The binder covered a surface of thioredoxin reductase from Pseudomonadota where a helix lies beside a β-strand and its neighboring loops. The helix is acidic at one end and continues through glycine, leucine and alanine residues, while the strand carries methionine and leucine.

Target sequence: MLDALIIGAGPAGASCALWLAKLGLSPMLVDAGTAPGGLLHDSPYRNDWIVTQPGVTGPDLAEGIGLALAATGVPMMLGSFARSAIKSSGGFEVSFELPDGAPRMLATRNIVIATGVKPRSGGFERSESLLIGPGAHIAKQEFKGRRVAILGGGDNAFENYEFVKRAGASAVHIYARTVRAGHVFTERAAPGDVRIGAYVVDPVSIQVDDESYDLLLVMYGWEPVPVFAAQLNLQRDAKGYISVAFDTCETSLPGVYAIGEVTARSHPSVVTAMADGITAAKAIQRAVERG

Starting minibinder sequence: MKNKLVTVNEPGGPSEVTFAELLKTRFKKYAELLLAAADKANDLEAVAEYNDAGELVLNVTFYIKDADGEVTPNGFRFRAD

The two are predicted to dock like this:
Amino acid sequence: MLDALIIGAGPAGASCALWLAKLGLSPMLVDAGTAPGGLLHDSPYRNDWIVTQPGVTGPDLAEGIGLALAATGVPMMLGSFARSAIKSSGGFEVSFELPDGAPRMLATRNIVIATGVKPRSGGFERSESLLIGPGAHIAKQEFKGRRVAILGGGDNAFENYEFVKRAGASAVHIYARTVRAGHVFTERAAPGDVRIGAYVVDPVSIQVDDESYDLLLVMYGWEPVPVFAAQLNLQRDAKGYISVAFDTCETSLPGVYAIGEVTARSHPSVVTAMADGITAAKAIQRAVERG
Amino acid sequence: MKNKLVTVNEPGGPSEVTFAELLKTRFKKYAELLLAAADKANDLEAVAEYNDAGELVLNVTFYIKDADGEVTPNGFRFRAD
């Protein structure tokens, strides 16, 4: 019988599993990828926000996570996708699809949801000319001489505006119903390039308000990825993040915890994700030891 | 498990070395902890090969017996020094 089944092997899930194992509990860490560390393996940029590790990159962090888990001997089930979760008399049953497509079910006292976020699509589908969310796929595009529309009013929209403009785009326009981006980003945008208010998008012809573009970038922020747990009916906030108690990371359903970017508990970062993992692990330890 | 032969896919063709020798020569910053992990594992498999950027990458799987007696593969990826 597992004490906790942790879904997602990014910083939050890995931290939780490490702590549970070192506390003498029985975790299992599950991830869709072939190694722990998640998207960090594919994020080569310097991260100067971790005070003990100036200049560290995503792959450096992912390798550190893997090393800690390997040295501790945390049990893992990789290449595996969580498909559903139901409450049972002793805790929970979670169904998975294994790498070969075979089903597997695991029983656990507690579930820890550490599945992170994905870019909000706004109902759009990706195409060669319509890109969703920030990331390496944006950097791969040819922008020189092109007309680019960016949808969204947050930090990511303005960050990508600056990037695309420096990459030589012939025109870059931000379309936002409201501007929510930090002052440091908005002060760098040319006023005529920011179009505030309602707008109409044609995603097939790549038009906004009858103006044609070569590329359309959707920068609507992030949404959590907890589809497998739909039957648990967890309480969520207005943006779809799983609601948790601040002091335990426990959800509206006792025995189910959510940590990292799938919640809005903390400002999203590697450090706050790892801290969430500790908080959940200690709460689980206290619950298991009481009985 | 430290003395198990593992494959290094060099540009000139595959070679074999012990896991311990590979770590001590090409993956030195990880060697102490990965050797300890190997001592705890029921088995291991590893391949080192160059990625598209020309970096040598170790893919290692430790086979670990869980609480139910099932042997599970734990995969990890590390870039060389």

At the outset, the second helix and fifth strand of the 81-residue binder lay against this surface. Each design was compared with the parent, the best sequence up to that point. All structures were modeled, and every effect on binding is a prediction drawn from them rather than a measurement.

The first design, A37I+F78H, changed the binder's helical Ala37, which touched target Ala70, and its strand residue Phe78, which rested on target Glu63, Gly66 and Leu67. The pair was predicted to impair binding severely. No reliable complex emerged. Histidine may have been too polar for this patch, although its effect was not isolated.

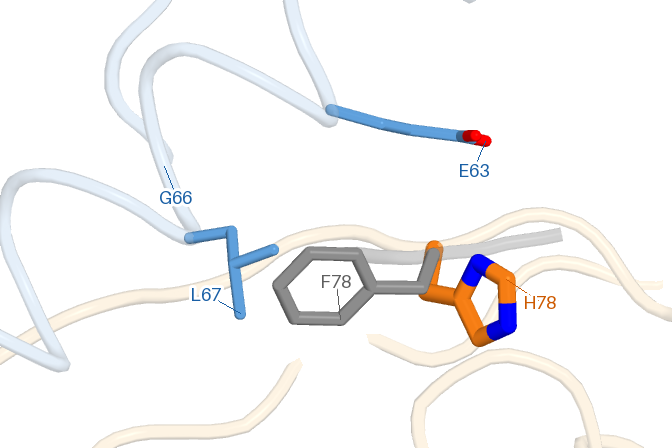
F78H beside target Glu63, Gly66 and Leu67, with the old side chain in gray, the new one in orange and target residues in blue. Here and below, any dashes link polar atoms that lie close in one sampled model; the description keeps to bonds found in a majority of the models.

F78Y added a hydroxyl to the same ring over the target helix. This swap was computed to be unfavorable, and the binder's placement became uncertain. The site probably offered little compensation for removing a polar group from water.

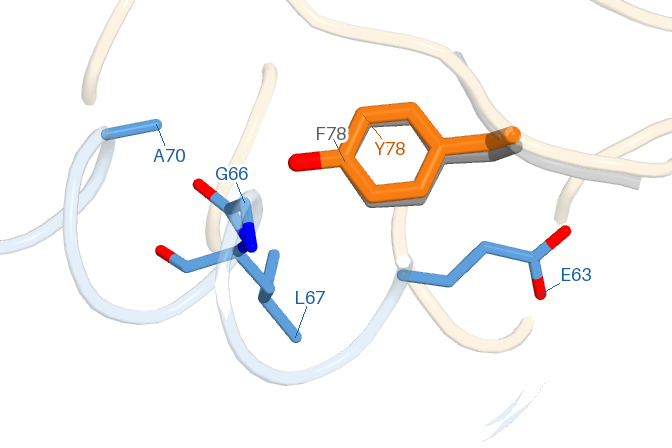
F78Y with target Glu63, Gly66, Leu67 and Ala70.

In R77M, the strand lost the arginine that hydrogen-bonded to target Thr34. Predicted binding was essentially unchanged. Methionine leaned against target His41 instead, suggesting that packing could stand in for the hydrogen bond.

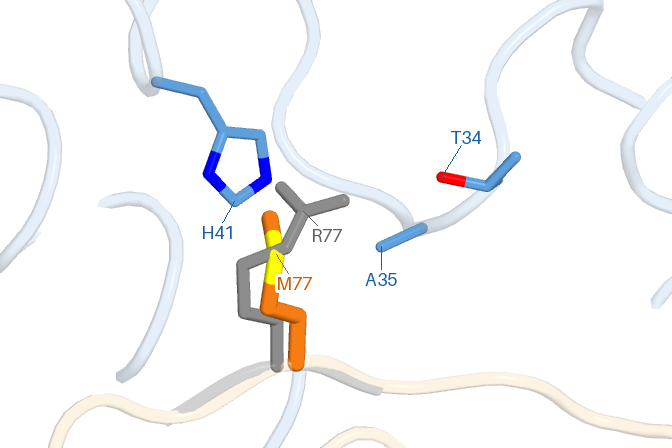
R77M near target Thr34, Ala35 and His41.

R77Y exchanged that same partner of target Thr34 for an aromatic residue. It was predicted to improve binding and became the parent. Tyr77 only grazed target His41 and Glu63, which hardly explained the gain. The benefit may have arisen farther away, where binder Asp66 reached target Met28 and Pro75, and binder Glu70 formed a salt bridge with target Arg104.

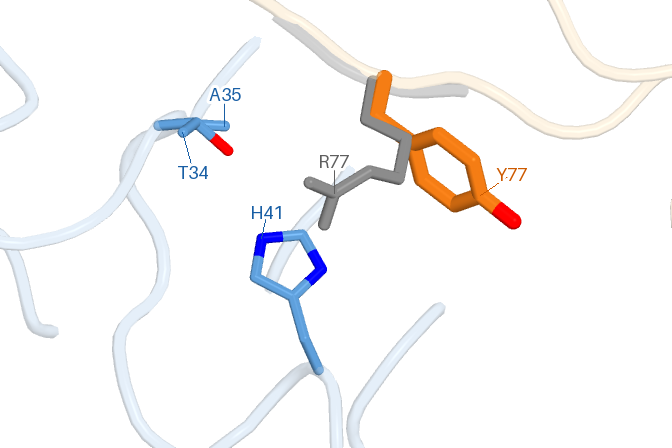
R77Y near target Thr34, Ala35 and His41.

P73I replaced a fifth-strand proline in light contact with target Met76 and Leu78. The swap was predicted to diminish binding sharply and gave no dependable bound structure. Such slight contacts did not account for the loss, though a β-branched side chain may have fitted poorly here.

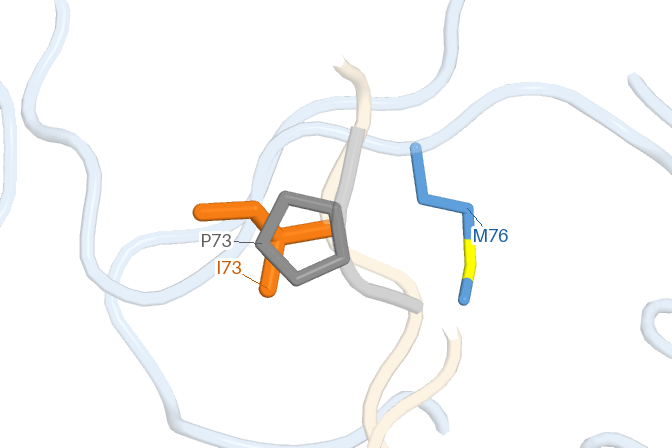
P73I next to target Met76.

L33T+F76Y+Y77R altered helical Leu33, which met target Leu67 and Ala71, and Phe76, which sat among target Pro36, Gly66, Leu69, Ala70 and Met76. It also returned the loosely engaged Tyr77 to arginine. The combination was predicted to boost binding greatly and was carried forward as the parent. Thr33 fitted against target Leu67, Ala70 and Ala71, Tyr76 kept most of the old ring's contacts, and Arg77 engaged target Thr34 and His41. Binder Leu34, Ala37 and Lys40 lost their contacts, while binder Asp68 paired with target Arg104 and binder Thr72 met target Met77. The binder seemed to have shifted toward the target strand, but no single swap could be credited.

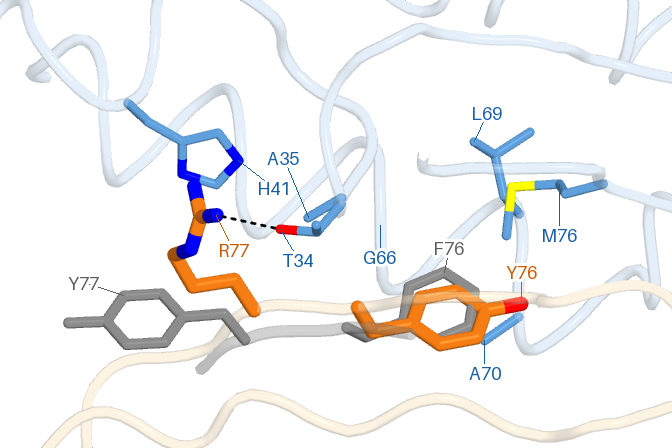
F76Y+Y77R among target Thr34, His41, Gly66, Ala70 and Met76.

F78L put an aliphatic side chain in place of the ring spanning target Glu63, Gly66 and Leu67. It was predicted to impair binding. Of those residues, leucine reached only Glu63, and binder Asp66 and Asp68 lost their salt bridges to target Arg104. Hydrophobicity alone appeared insufficient, perhaps because a flat ring better covers the helix surface left open by glycine.

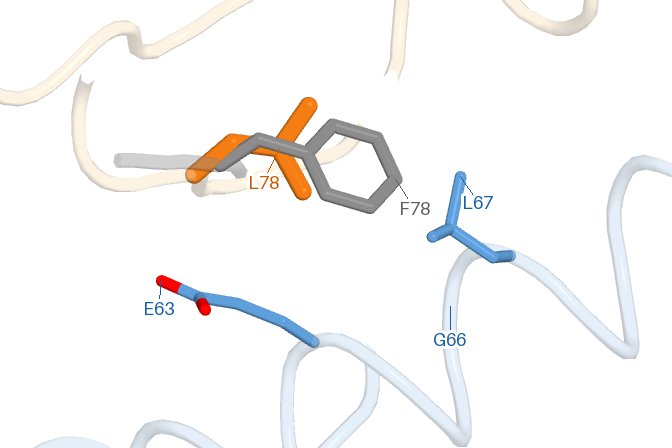
F78L against target Glu63, Gly66 and Leu67.

N59G+Y76F+F78L combined that leucine with changes to Asn59, a fourth-strand residue that brushed target Thr34, and Tyr76, which contacted target Pro36, Gly66, Ala70 and Met76. The design was computed to be highly unfavorable. Gly59 made no lasting contact, Phe76 missed target Pro36, and Leu78 again reached only target Glu63. The loss exceeded that of F78L alone, possibly through added flexibility, the missing hydroxyl or both.

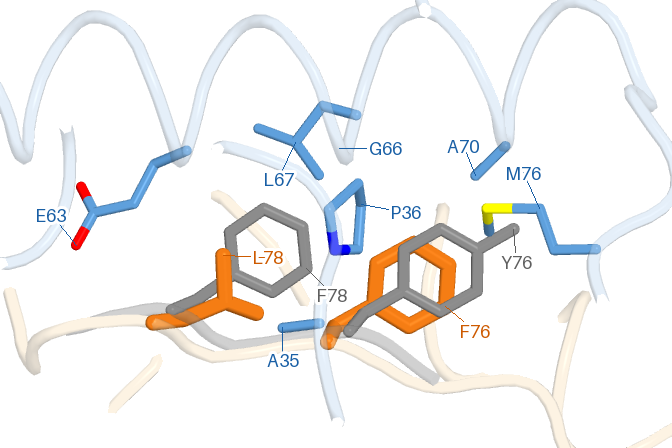
Y76F+F78L with target Pro36, Glu63, Gly66, Leu67, Ala70 and Met76.

Y30R+E70R+Y76L replaced helical Tyr30, hydrogen-bonded to target Glu63, along with Glu70, beside target Arg104, and the Tyr76 ring. Together the swaps were predicted to diminish binding. Arg30 formed a salt bridge with target Glu63, but Arg70 brought positive charge close to target Arg104, and Leu76 failed to reach target Ala70 and Met76. Repulsion and poorer packing plausibly outweighed the new ion pair.

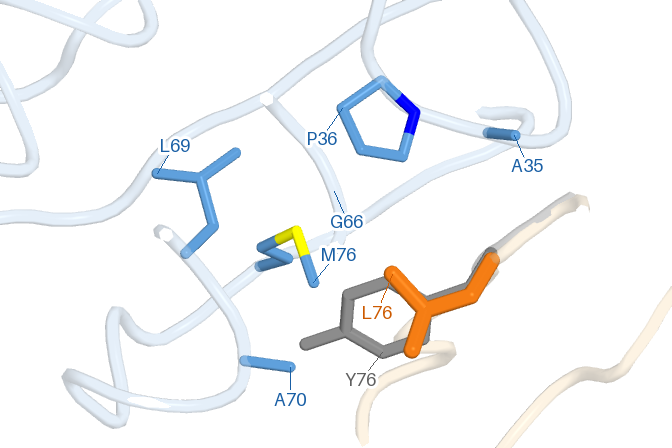
Y76L among target Pro36, Gly66, Ala70 and Met76.

D66Q+R77Q neutralized Asp66, salt-bridged to target Arg104, and Arg77, which contacted target Thr34 and His41. The result was computed to be unfavorable. Gln66 lay against target Pro75, and Gln77 hydrogen-bonded to target His41. Although binder Glu70 now paired with target Arg104, binder Asp68 and Thr72 lost their partners, which may have loosened this end of the interface.

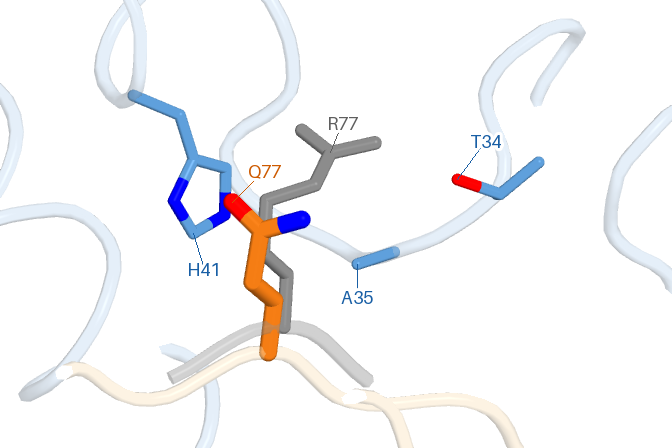
R77Q beside target Thr34, Ala35 and His41.

Y76F+R79F removed the hydroxyl from the ring near target Met76 and replaced Arg79, which touched target Pro59 and formed salt bridges with target Asp60 and Glu63. This was predicted to impair binding heavily, and the binder could not be placed with confidence. Loss of the charge facing the acidic end of the helix was a likely contributor.

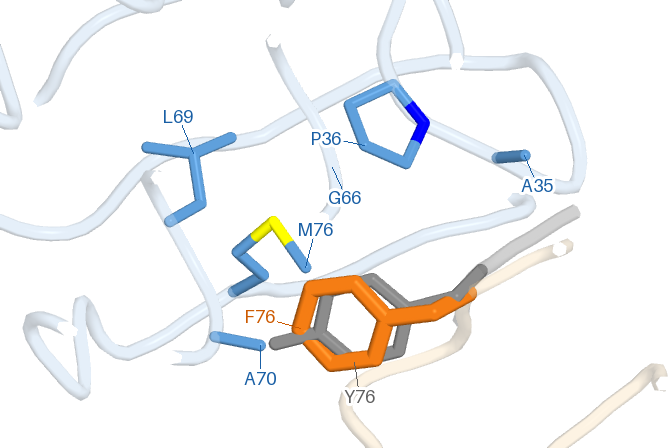
Y76F among target Pro36, Gly66, Ala70 and Met76.

E70D+G75A+F78A shortened the acid beside target Arg104, added a methyl where Gly75 skimmed target residues including Thr34, Ala35 and Leu78, and removed the ring over target Gly66. Computed to be strongly unfavorable, the design yielded no trustworthy complex. The missing ring could have been responsible, with crowding at binder position 75 another possibility.

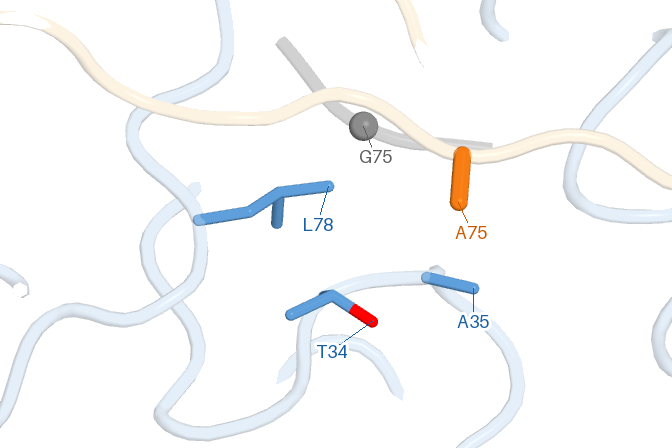
G75A near target Thr34, Ala35 and Leu78.

D68I+Y76G+R79Q changed the loop aspartate paired with target Arg104, the tyrosine between the target's helix and strand, and the arginine facing target Asp60 and Glu63. These swaps were predicted to diminish binding greatly. No bound arrangement was well defined, presumably because two charges and a large packing surface disappeared together.

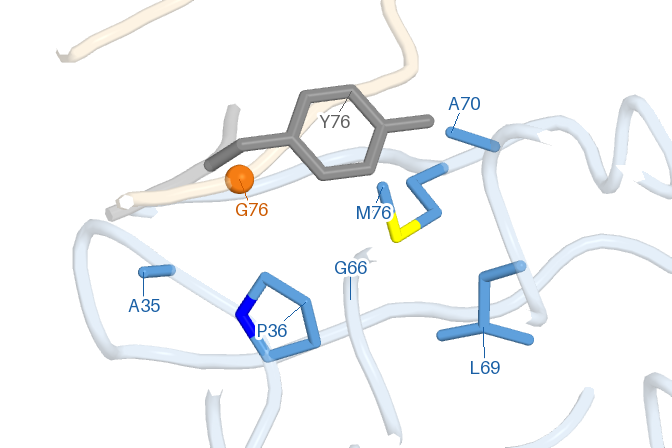
Y76G with target Pro36, Gly66, Ala70 and Met76.

In T72F+R79L, the same arginine was exchanged along with Thr72, which touched target Met77 and hydrogen-bonded to the backbone of target Met76. The pair was computed to be very unfavorable. Phe72 settled against target Met28 and Met77, while Leu79 kept its packing and backbone hydrogen bond with target Glu63 but could form no salt bridge. Added nonpolar contact apparently did not replace the polar interactions.

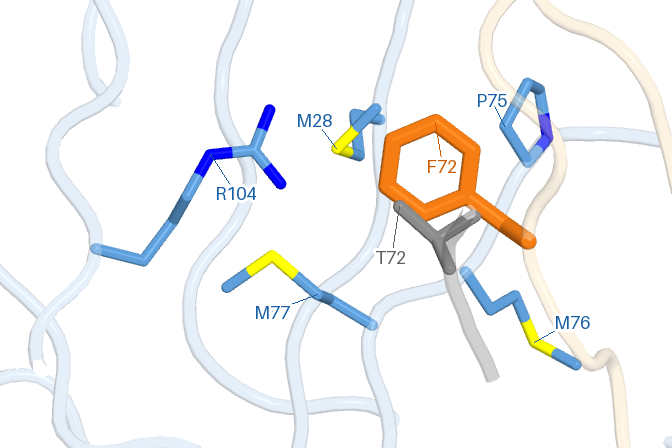
T72F near target Met28, Pro75, Met76, Met77 and Arg104.

Y30W+P73M+Y76T replaced Tyr30, the partner of target Glu63 and Leu67, Pro73, now against target Met77 and Leu78, and the Tyr76 ring. The design was predicted to impair binding severely. Trp30 packed without the hydrogen bond, Met73 made a backbone hydrogen bond to target Met76 instead of Leu78, and Thr76 touched only target Gly66. An underfilled site at binder position 76 probably contributed.

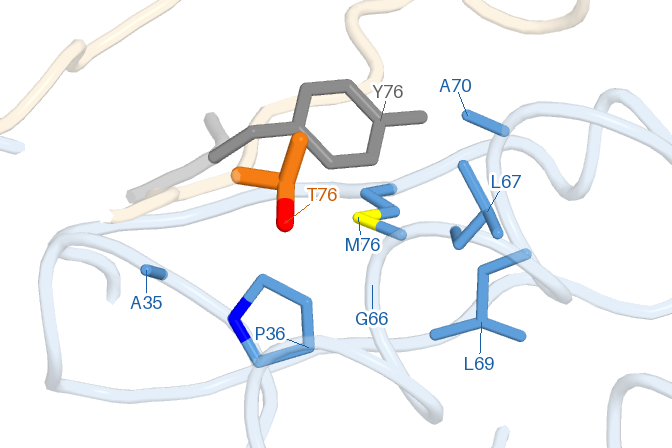
Y76T among target Pro36, Gly66, Ala70 and Met76.

D66V+E70S+F78S removed two acids adjoining target Arg104 and the phenyl ring on the target helix. It was predicted to diminish binding. Val66 met target Met28 and Ser70 hydrogen-bonded to target Arg104, but Ser78 scarcely reached target Glu63. The loss was consistent with a need for the ring, though weaker charge pairing may also have mattered.

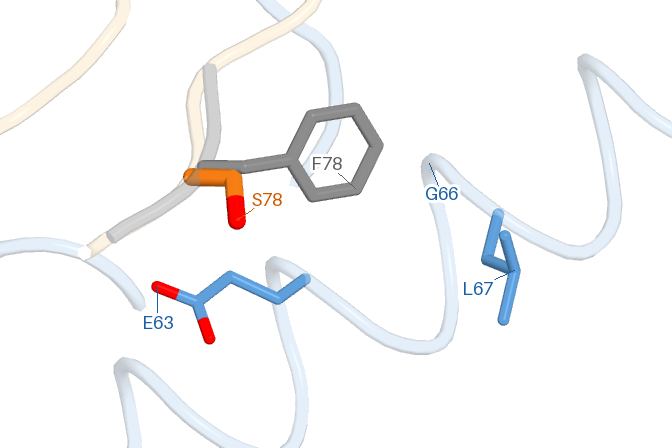
F78S beside target Glu63, Gly66 and Leu67.

A37V+P73Y enlarged Ala37, which had no persistent contact in the parent, and replaced the proline lying on target Met77 and Leu78. The pair was predicted to improve binding and was retained. Val37 reached target Ala70. Tyr73 made backbone hydrogen bonds with both target Met76 and Leu78 and rested against target Met77 and Pro99, while binder Glu70 and Val71 bonded to target Arg104 in place of the aspartates. Unlike proline, tyrosine has a backbone NH for strand pairing, but so did isoleucine and methionine. Any benefit at this position therefore probably depended on the ring too, and it could not be separated from that of Val37.

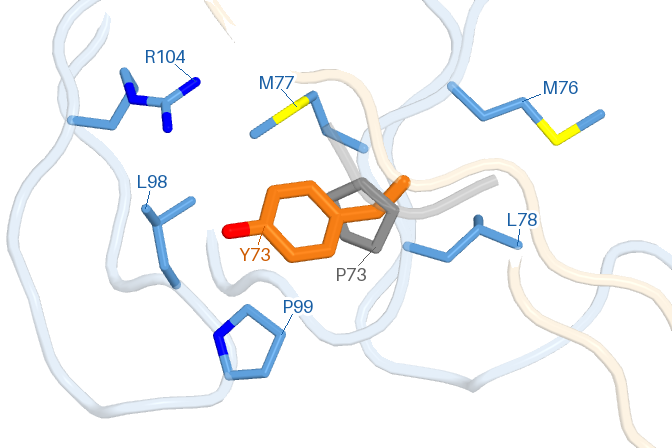
P73Y with target Met76, Met77, Leu78, Leu98, Pro99 and Arg104.

This design ranked best overall. It differed from the start by L33T+A37V+P73Y+F76Y, which together were predicted to boost binding greatly, and its interface was modeled with confidence.

Final sequence: MKNKLVTVNEPGGPSEVTFAELLKTRFKKYAETLLAVADKANDLEAVAEYNDAGELVLNVTFYIKDADGEVTYNGYRFRAD

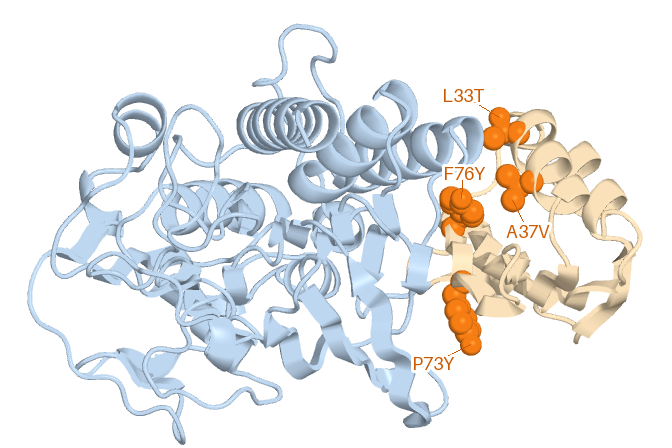
The final complex, with the target in pale blue, the binder in pale orange and side chains that differ from the start as orange spheres.

Taken together, the predictions favored a binder whose fifth strand carried the interface. Against the target helix, they favored phenylalanine at binder position 78, an aromatic ring at 76 (tyrosine in the best design) and arginine at 79 facing target Asp60 and Glu63. Along the target strand, the best design used binder Tyr73 and Asn74 for hydrogen bonds to the backbone, with an acidic side chain near target Arg104. The binder helix added Tyr30 and compact side chains at 33 and 37, while position 77 tolerated arginine, methionine or tyrosine. Single swaps argued against tyrosine or leucine at binder position 78 and isoleucine at 73. Combined swaps argued, less directly, against small or polar residues at 78, nonaromatic residues at 76, loss of the charge at 79 and positive charge beside target Arg104.